# Side-chain swaps in a nanobody against an HPr family phosphocarrier protein

A surface that mixes charged and nonpolar side chains poses a chemical problem: a binder has to cover the nonpolar groups without cutting the nearby charges off from water or other partners. The site considered here, on the HPr family phosphocarrier protein from Atopobiaceae, is such a surface. It is mostly helical and rich in glutamate, with phenylalanines, polar residues and basic residues alongside.

Target sequence: MAEKSFQYMVTDAAGLHARPASDLSKFAKSLGSKVTLVKGDKRVDAKSVLMIMAAGVSQGNTVTFEVSGDDAEREAAELEEFCKQNL

Starting nanobody (VHH) sequence: QVQLVESGGGVVQPGRSLRLSCAASGSISSIISMGWYRQAPGKQRELVASILSRTGFTNYADSVKGRFTISRDNSKNTMYLQMNSLKPEDTAVYYCYAASLSYGLDGSLKVYKYWGQGTQVTVSS

A model of the two together, with the target as the first chain:
């Protein structure tokens, strides 16, 4: 079981609410790995739109994504690219 | 390595359409995303549209939503940007972009970024 993490500063004006949260959860669901979104002391399942929004991420906040699974290295790189283009 | 070649730019009147093409060659199986950026004189390069390989998920800049459509033809390894209802503010050099995932010399998985040469789109009466 591999683990890979990266940080990302959210640039979307809505932060991780509404459409950005929905888009993130859909993309994360396409991954076989477990994906955890970390903001401060909150750790939430990035495959759940409700949990993403509960993390309270606003524009300009930096979050950590933790990707755990057999293909974590590849899937973390794909998730980071998703973030750069959509969040 | 990935090579990108754009075509389809030109001069058109407002309200008309153009279709840009971006042919990809080389290590194309490693591409994880492709997209179009544009740069007008005196402005920063901005994302216009993108498409992700894993899901086909597309994203558009607000200024082009409903007018532009990004698509891929995997049999020809070509990405397209259909630009309808063109406006003078769409005038820019349009660049094809690809992000590729491959192993570096140290054995770690790395993202490599590739750009086309650019194709000019001018919308003027």

None of these binders has been made or assayed, so all structures and effects on binding are predictions. Residues are numbered sequentially along each chain, not by an antibody scheme. Each mutant is built from and compared with the template, meaning the best design so far, which is initially the starting nanobody.

## Arg54→Gln

The swap Arg54→Gln, in the binder's CDR2 loop, makes predicted binding far weaker. In the template, Arg54 forms salt bridges with target Glu75 and Glu78, hydrogen-bonds to the backbone of Ser30, and lies against Phe27, Ser30 and Leu31. The mutant has no reliable bound pose. Glutamine can form hydrogen bonds but is shorter and neutral, so lost reach and charge are likely causes.

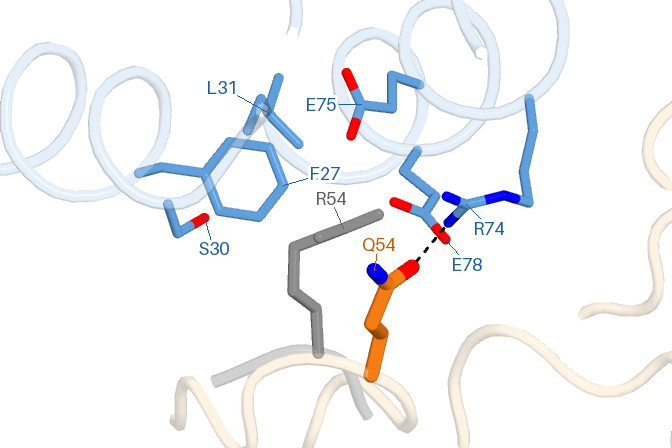
Arg54→Gln near target Phe27, Ser30, Glu75 and Glu78, with the old side chain in gray, the new one in orange and target residues in blue. Dashes in these pictures mark polar contacts in a single prediction; the text counts only contacts that most of the models share.

## Ser33→Pro

With Ser33→Pro in CDR1, the nanobody is expected to be a much weaker binder. Ser33 hydrogen-bonds to target Glu81 and Gln85, whereas the proline mutant cannot be placed on the target with confidence. Proline lacks both the hydroxyl and the backbone NH, and its ring may also distort the loop.

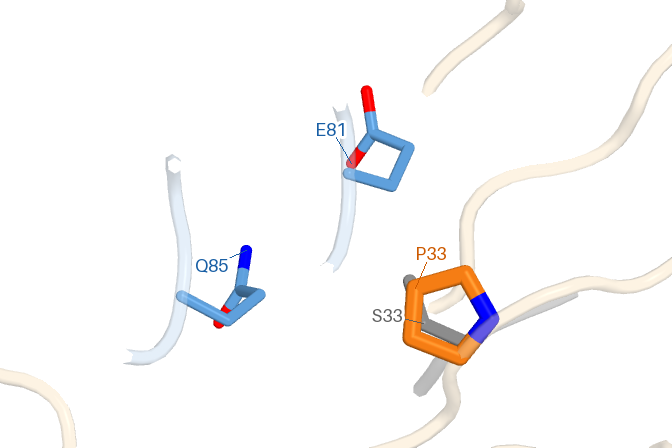
Ser33→Pro beside target Glu81 and Gln85.

## Arg54→Tyr

The Arg54→Tyr mutant ranks far worse than the template. No dependable complex emerges. An aromatic ring could in principle rest on target Phe27, but it cannot replace the salt bridges to Glu75 and Glu78. Together with the glutamine result, this suggests that neither bulk nor a neutral polar group substitutes for arginine.

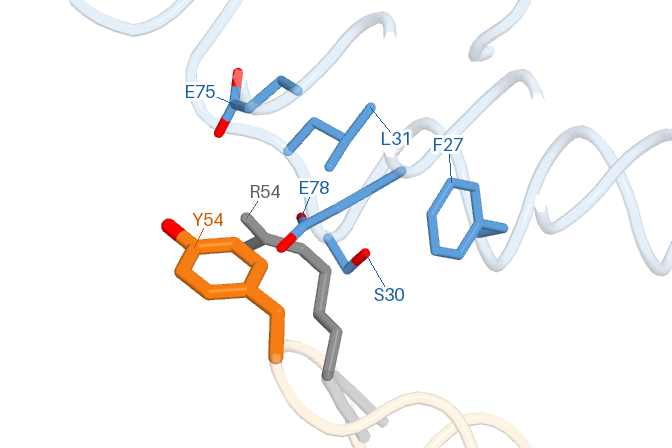
Arg54→Tyr with target Phe27, Ser30, Leu31, Glu75 and Glu78.

## Ser33→Leu

Ser33→Leu is predicted to diminish binding sharply. Leucine's side chain cannot make serine's hydrogen bonds to target Glu81 and Gln85, and the model finds no convincing pose. As with proline, a small polar residue gives way to a larger nonpolar one, which probably suits these neighbors poorly.

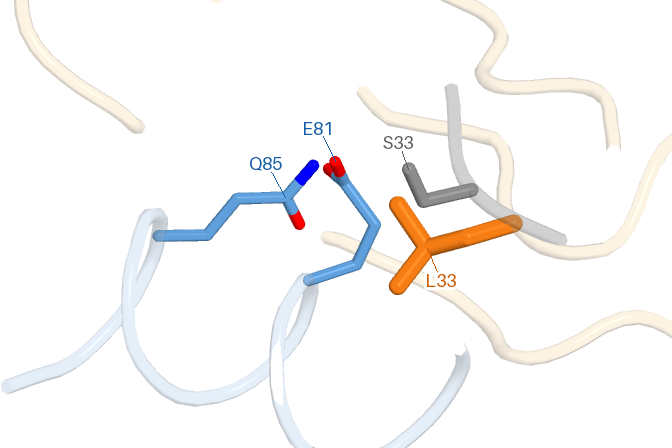
Ser33→Leu next to target Glu81 and Gln85.

## Phe57→Leu

Predicted binding is stronger with Phe57→Leu in CDR2. The phenylalanine touches target Asp23, Phe82 and Asn86; leucine keeps Asp23 and Phe82 but no longer reaches Asn86. The smaller side chain may fit more easily against Phe82, although the contacts alone do not explain the gain. This mutant becomes the template.

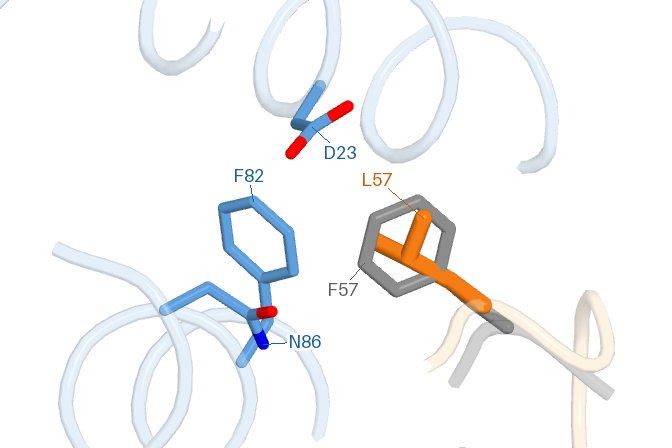
Phe57→Leu among target Asp23, Phe82 and Asn86.

## Leu52→Asp

Leu52→Asp, also in CDR2, leaves the nanobody far less likely to bind, by the model. Leu52 sits against target Phe27 and Phe82, and with aspartate there the binding geometry becomes uncertain. A carboxylate is costly to remove from water, and these aromatic rings presumably offer it little in return.

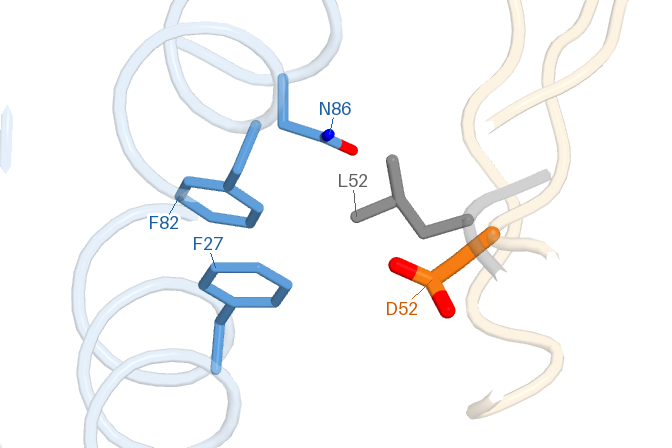
Leu52→Asp, with the mutant laid onto the template's pose, near target Phe27, Phe82 and Asn86.

## Ala99→Val and Leu101→Phe

Together, the CDR3 swaps Ala99→Val and Leu101→Phe are predicted to boost binding. Val99 touches target Glu81, as alanine does, while Phe101 keeps leucine's contact with target Arg74 but not Ala77. Elsewhere, binder Leu57 loses target Asp23, and binder Arg54 now lies near the like charge of target Arg74.

These contacts offer no clear reason for the gain. Larger side chains may fill the interface better, but neither swap can be credited alone. Both enter the template.

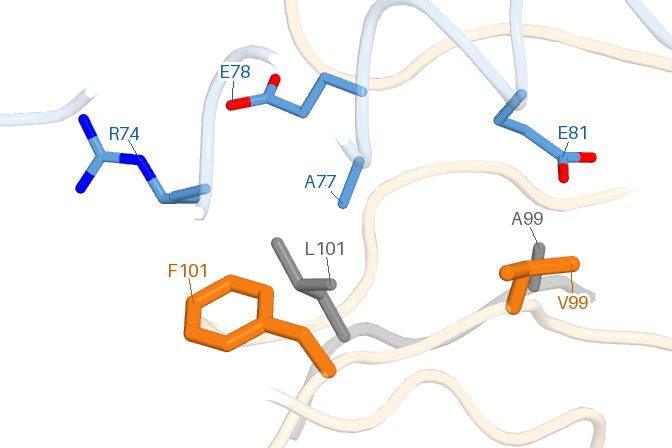
Ala99→Val and Leu101→Phe with target Arg74, Ala77, Glu78 and Glu81.

## Arg54→Lys

The Arg54→Lys mutant is expected to be a weaker binder than the template. Lysine preserves the salt bridges to target Glu75 and Glu78 and the contact with Phe27, but gives up the packing against Ser30 and Leu31 and the hydrogen bond to the Ser30 backbone. The penalty is milder than for the neutral swaps on the earlier template. Charge therefore seems to supply part of arginine's value, and its broad guanidinium group probably adds more.

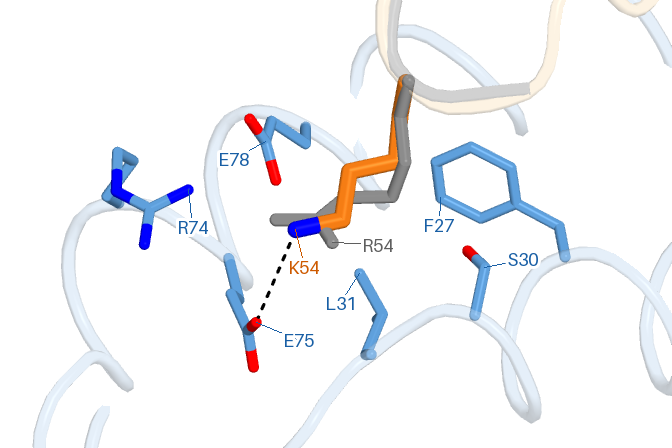
Arg54→Lys amid target Phe27, Ser30, Leu31, Arg74, Glu75 and Glu78.

## Leu57→Phe and Tyr97→Phe

Combining Leu57→Phe with Tyr97→Phe in CDR3 gives a mutant that ranks far worse. Phe57 touches target Asp23 and Phe27 as well as Phe82. Phe97 settles against target Gln85, which tyrosine only grazes, and binder Leu47 joins it there. However, binder Arg54 loses target Phe27 and Ser30, including the backbone hydrogen bond. The restored ring may crowd the arginine aside, but its effect cannot be separated from removal of the Tyr97 hydroxyl.

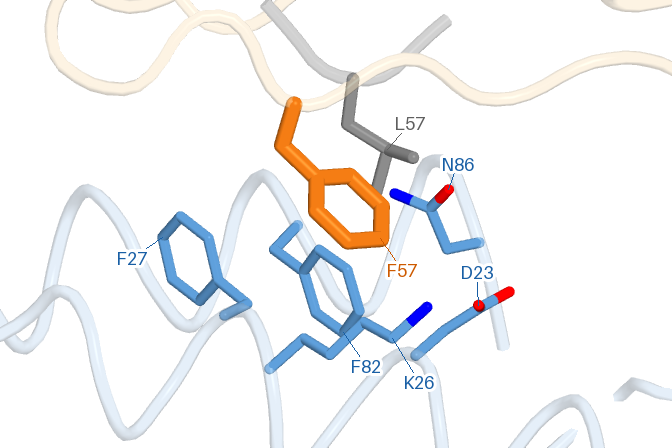
Leu57→Phe near target Asp23, Lys26, Phe27, Phe82 and Asn86.

## Ile32→Ser

Ile32→Ser in CDR1 greatly weakens predicted binding. Isoleucine lies against target Glu78 and Glu81, whereas serine only brushes Glu78. Binder Ser50, Thr55 and Leu57 also lose their respective contacts with target Gln85, Phe27 and Phe82, although Leu57 and Phe101 find new ones. Glutamate has a nonpolar stem beneath its charged tip, and isoleucine may steady the wider interface by covering those stems.

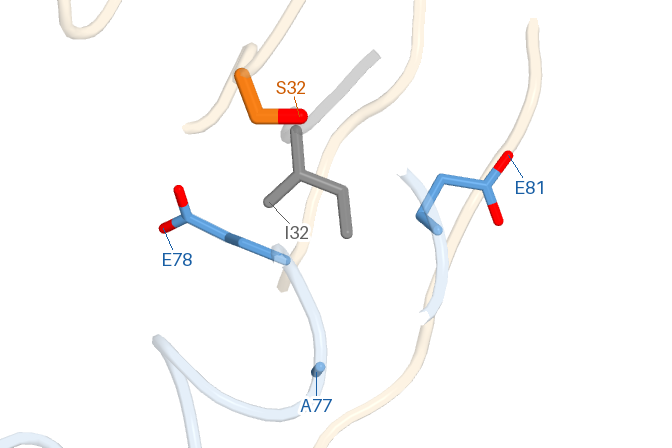
Ile32→Ser beside target Ala77, Glu78 and Glu81.

## Ser33→Leu in the current template

Applied to the current template, Ser33→Leu makes binding much less likely, by the model. Here Ser33 both touches and hydrogen-bonds to target Glu81, and leucine again yields no trustworthy pose. The apparent need for a small polar residue persists despite the swaps at binder positions 57, 99 and 101.

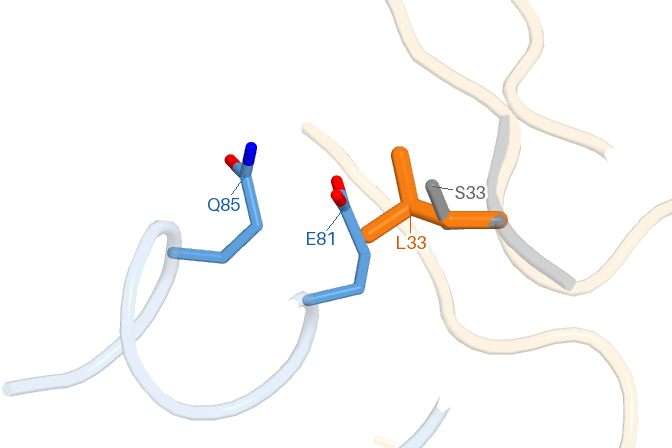
Ser33→Leu, with the mutant laid onto the template's pose, beside target Glu81 and Gln85.

## Leu52→Phe and Val99→Ala

Predicted binding is essentially unchanged by Leu52→Phe with Val99→Ala. Phe52 keeps target Phe27 and Phe82 and extends to Glu78, Glu81 and Gln85, while Ala99 still meets target Glu81. Binder Leu47, Thr55 and Leu57 gain contacts too, but Arg54 loses its hold on target Phe27 and Ser30. Gains and losses may cancel, so a wider spread of contacts need not improve a design. Neither swap is kept.

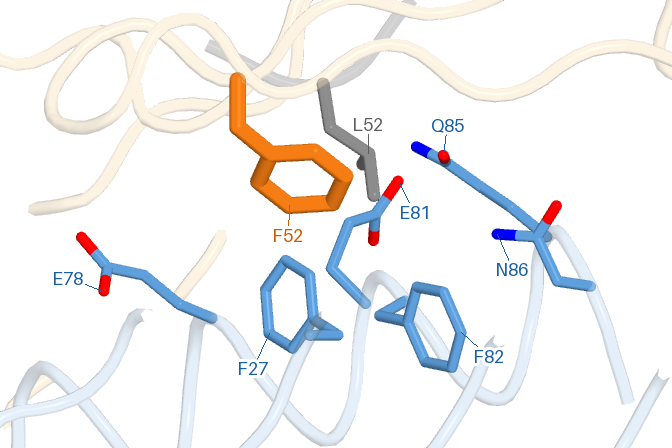
Leu52→Phe with target Phe27, Glu78, Glu81, Phe82 and Gln85.

## Leu109→Ala

With Leu109→Ala in CDR3, the nanobody is expected to be a stronger binder. Leucine touches target Glu73 and Arg74, and alanine only Glu73. Target Arg74 now hydrogen-bonds to the backbone of binder Ser29 and is no longer close to binder Arg54. Binder Asn59 and Phe101 also gain packing against target Gln85 and Glu73, respectively. Trimming the leucine plausibly frees Arg74 to exchange a repulsion for a hydrogen bond. The swap is carried into the template.

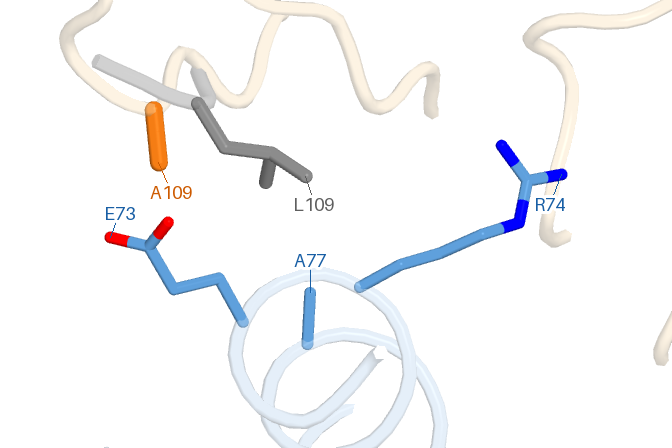
Leu109→Ala near target Glu73, Arg74 and Ala77.

## Arg54→Asn and Leu57→Lys

The pair Arg54→Asn and Leu57→Lys is predicted to diminish binding severely. The nanobody adopts a different pose, in which Asn54 offers only a backbone hydrogen bond to target Glu81 and Lys57 has no lasting partner. Both the salt bridges to target Glu75 and Glu78 and leucine's contact with target Phe82 disappear, so either swap could contribute.

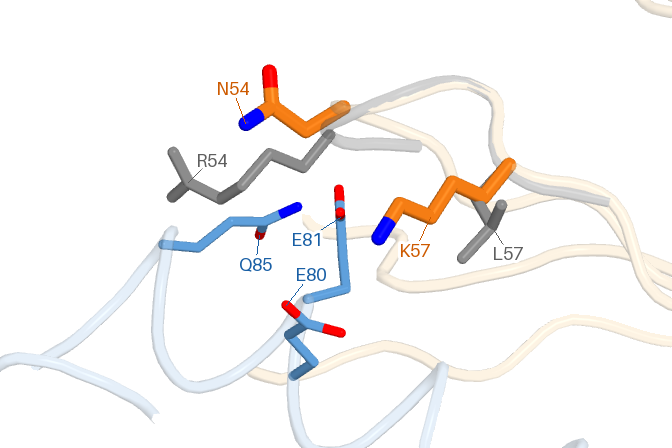
Arg54→Asn and Leu57→Lys, with the template laid onto the new pose, near target Glu80, Glu81 and Gln85.

## Leu52→Ile and Phe101→Gly

A mutant carrying Leu52→Ile and Phe101→Gly ranks far worse. In the template, Leu52 contacts target Phe27, Glu81, Phe82 and Gln85, and Phe101 covers target Glu73, Arg74 and Ala77. The mutant gives no well-defined complex. Glycine removes the ring and may loosen CDR3, while isoleucine branches nearer the backbone and may fit poorly; their separate effects are unknown.

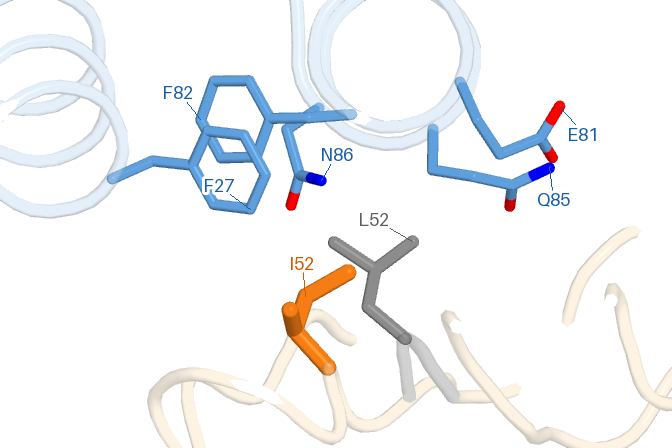
Leu52→Ile among target Phe27, Glu81, Phe82, Gln85 and Asn86.

## Phe101→Tyr

Predicted binding is far weaker after Phe101→Tyr. Tyrosine retains the packing against target Glu73, Arg74 and Ala77 and adds a hydrogen bond to Glu73, but binder Tyr103 loses its own bond to that glutamate. Binder Tyr97 gains a hydrogen bond to target Gln85, while binder Leu52 and Asn59 lose packing against Glu81 and Gln85, respectively. The new hydroxyl may compete with Tyr103, though these exchanges do not readily explain so large a drop.

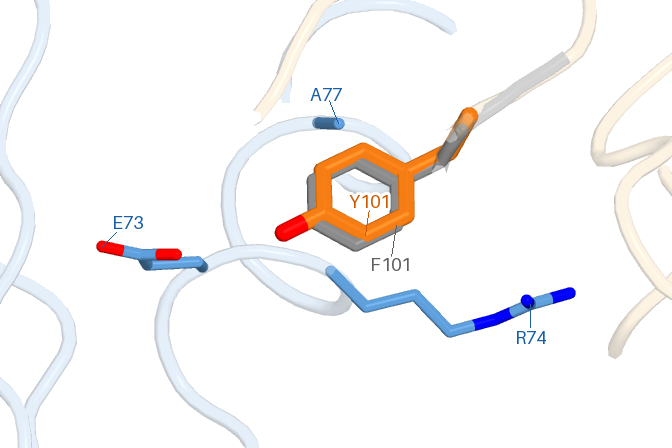
Phe101→Tyr beside target Glu73, Arg74 and Ala77.

## The resulting design and what the target favors

The best design carries Phe57→Leu, Ala99→Val, Leu101→Phe and Leu109→Ala. It ranks far better than the starting nanobody, and its interface is predicted with confidence.

Final sequence: QVQLVESGGGVVQPGRSLRLSCAASGSISSIISMGWYRQAPGKQRELVASILSRTGLTNYADSVKGRFTISRDNSKNTMYLQMNSLKPEDTAVYYCYAVSFSYGLDGSAKVYKYWGQGTQVTVSS

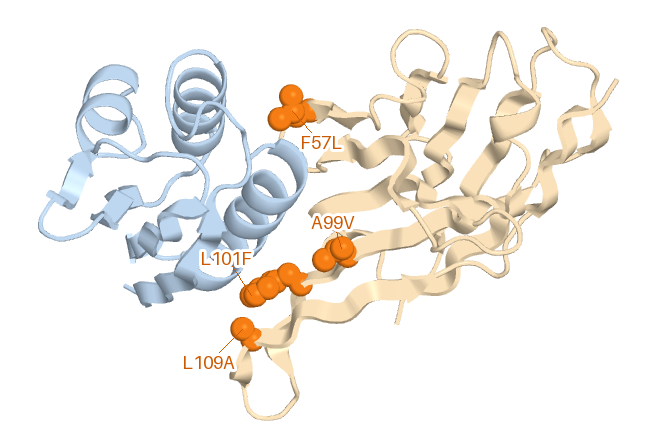
The whole final complex, with the target in pale blue, the binder in pale orange and side chains that differ from the start as orange spheres.

The predictions favor an interface carried by binder positions 54, 52, 33 and 32. Arginine suits position 54, where it pairs with target Glu75 and Glu78 and also reaches the Ser30 backbone. Position 52 calls for a nonpolar side chain over target Phe27 and Phe82: leucine serves, and phenylalanine is tolerated alongside Val99→Ala. In CDR1, the model prefers a small hydrogen-bonding serine at 33, facing target Glu81 and Gln85, and isoleucine's nonpolar bulk at 32, against target Glu78 and Glu81.

Around this core, the predictions favor leucine over phenylalanine at binder position 57, valine at 99 together with phenylalanine at 101, and a small alanine at 109 that appears to leave room for target Arg74. They argue against neutral residues or even lysine at 54, aspartate at 52, proline or leucine at 33, serine at 32, and a hydroxyl on the ring at 101. Added contacts bring no predicted benefit in the mutants where binder Arg54 loses its grip on target Phe27 and Ser30.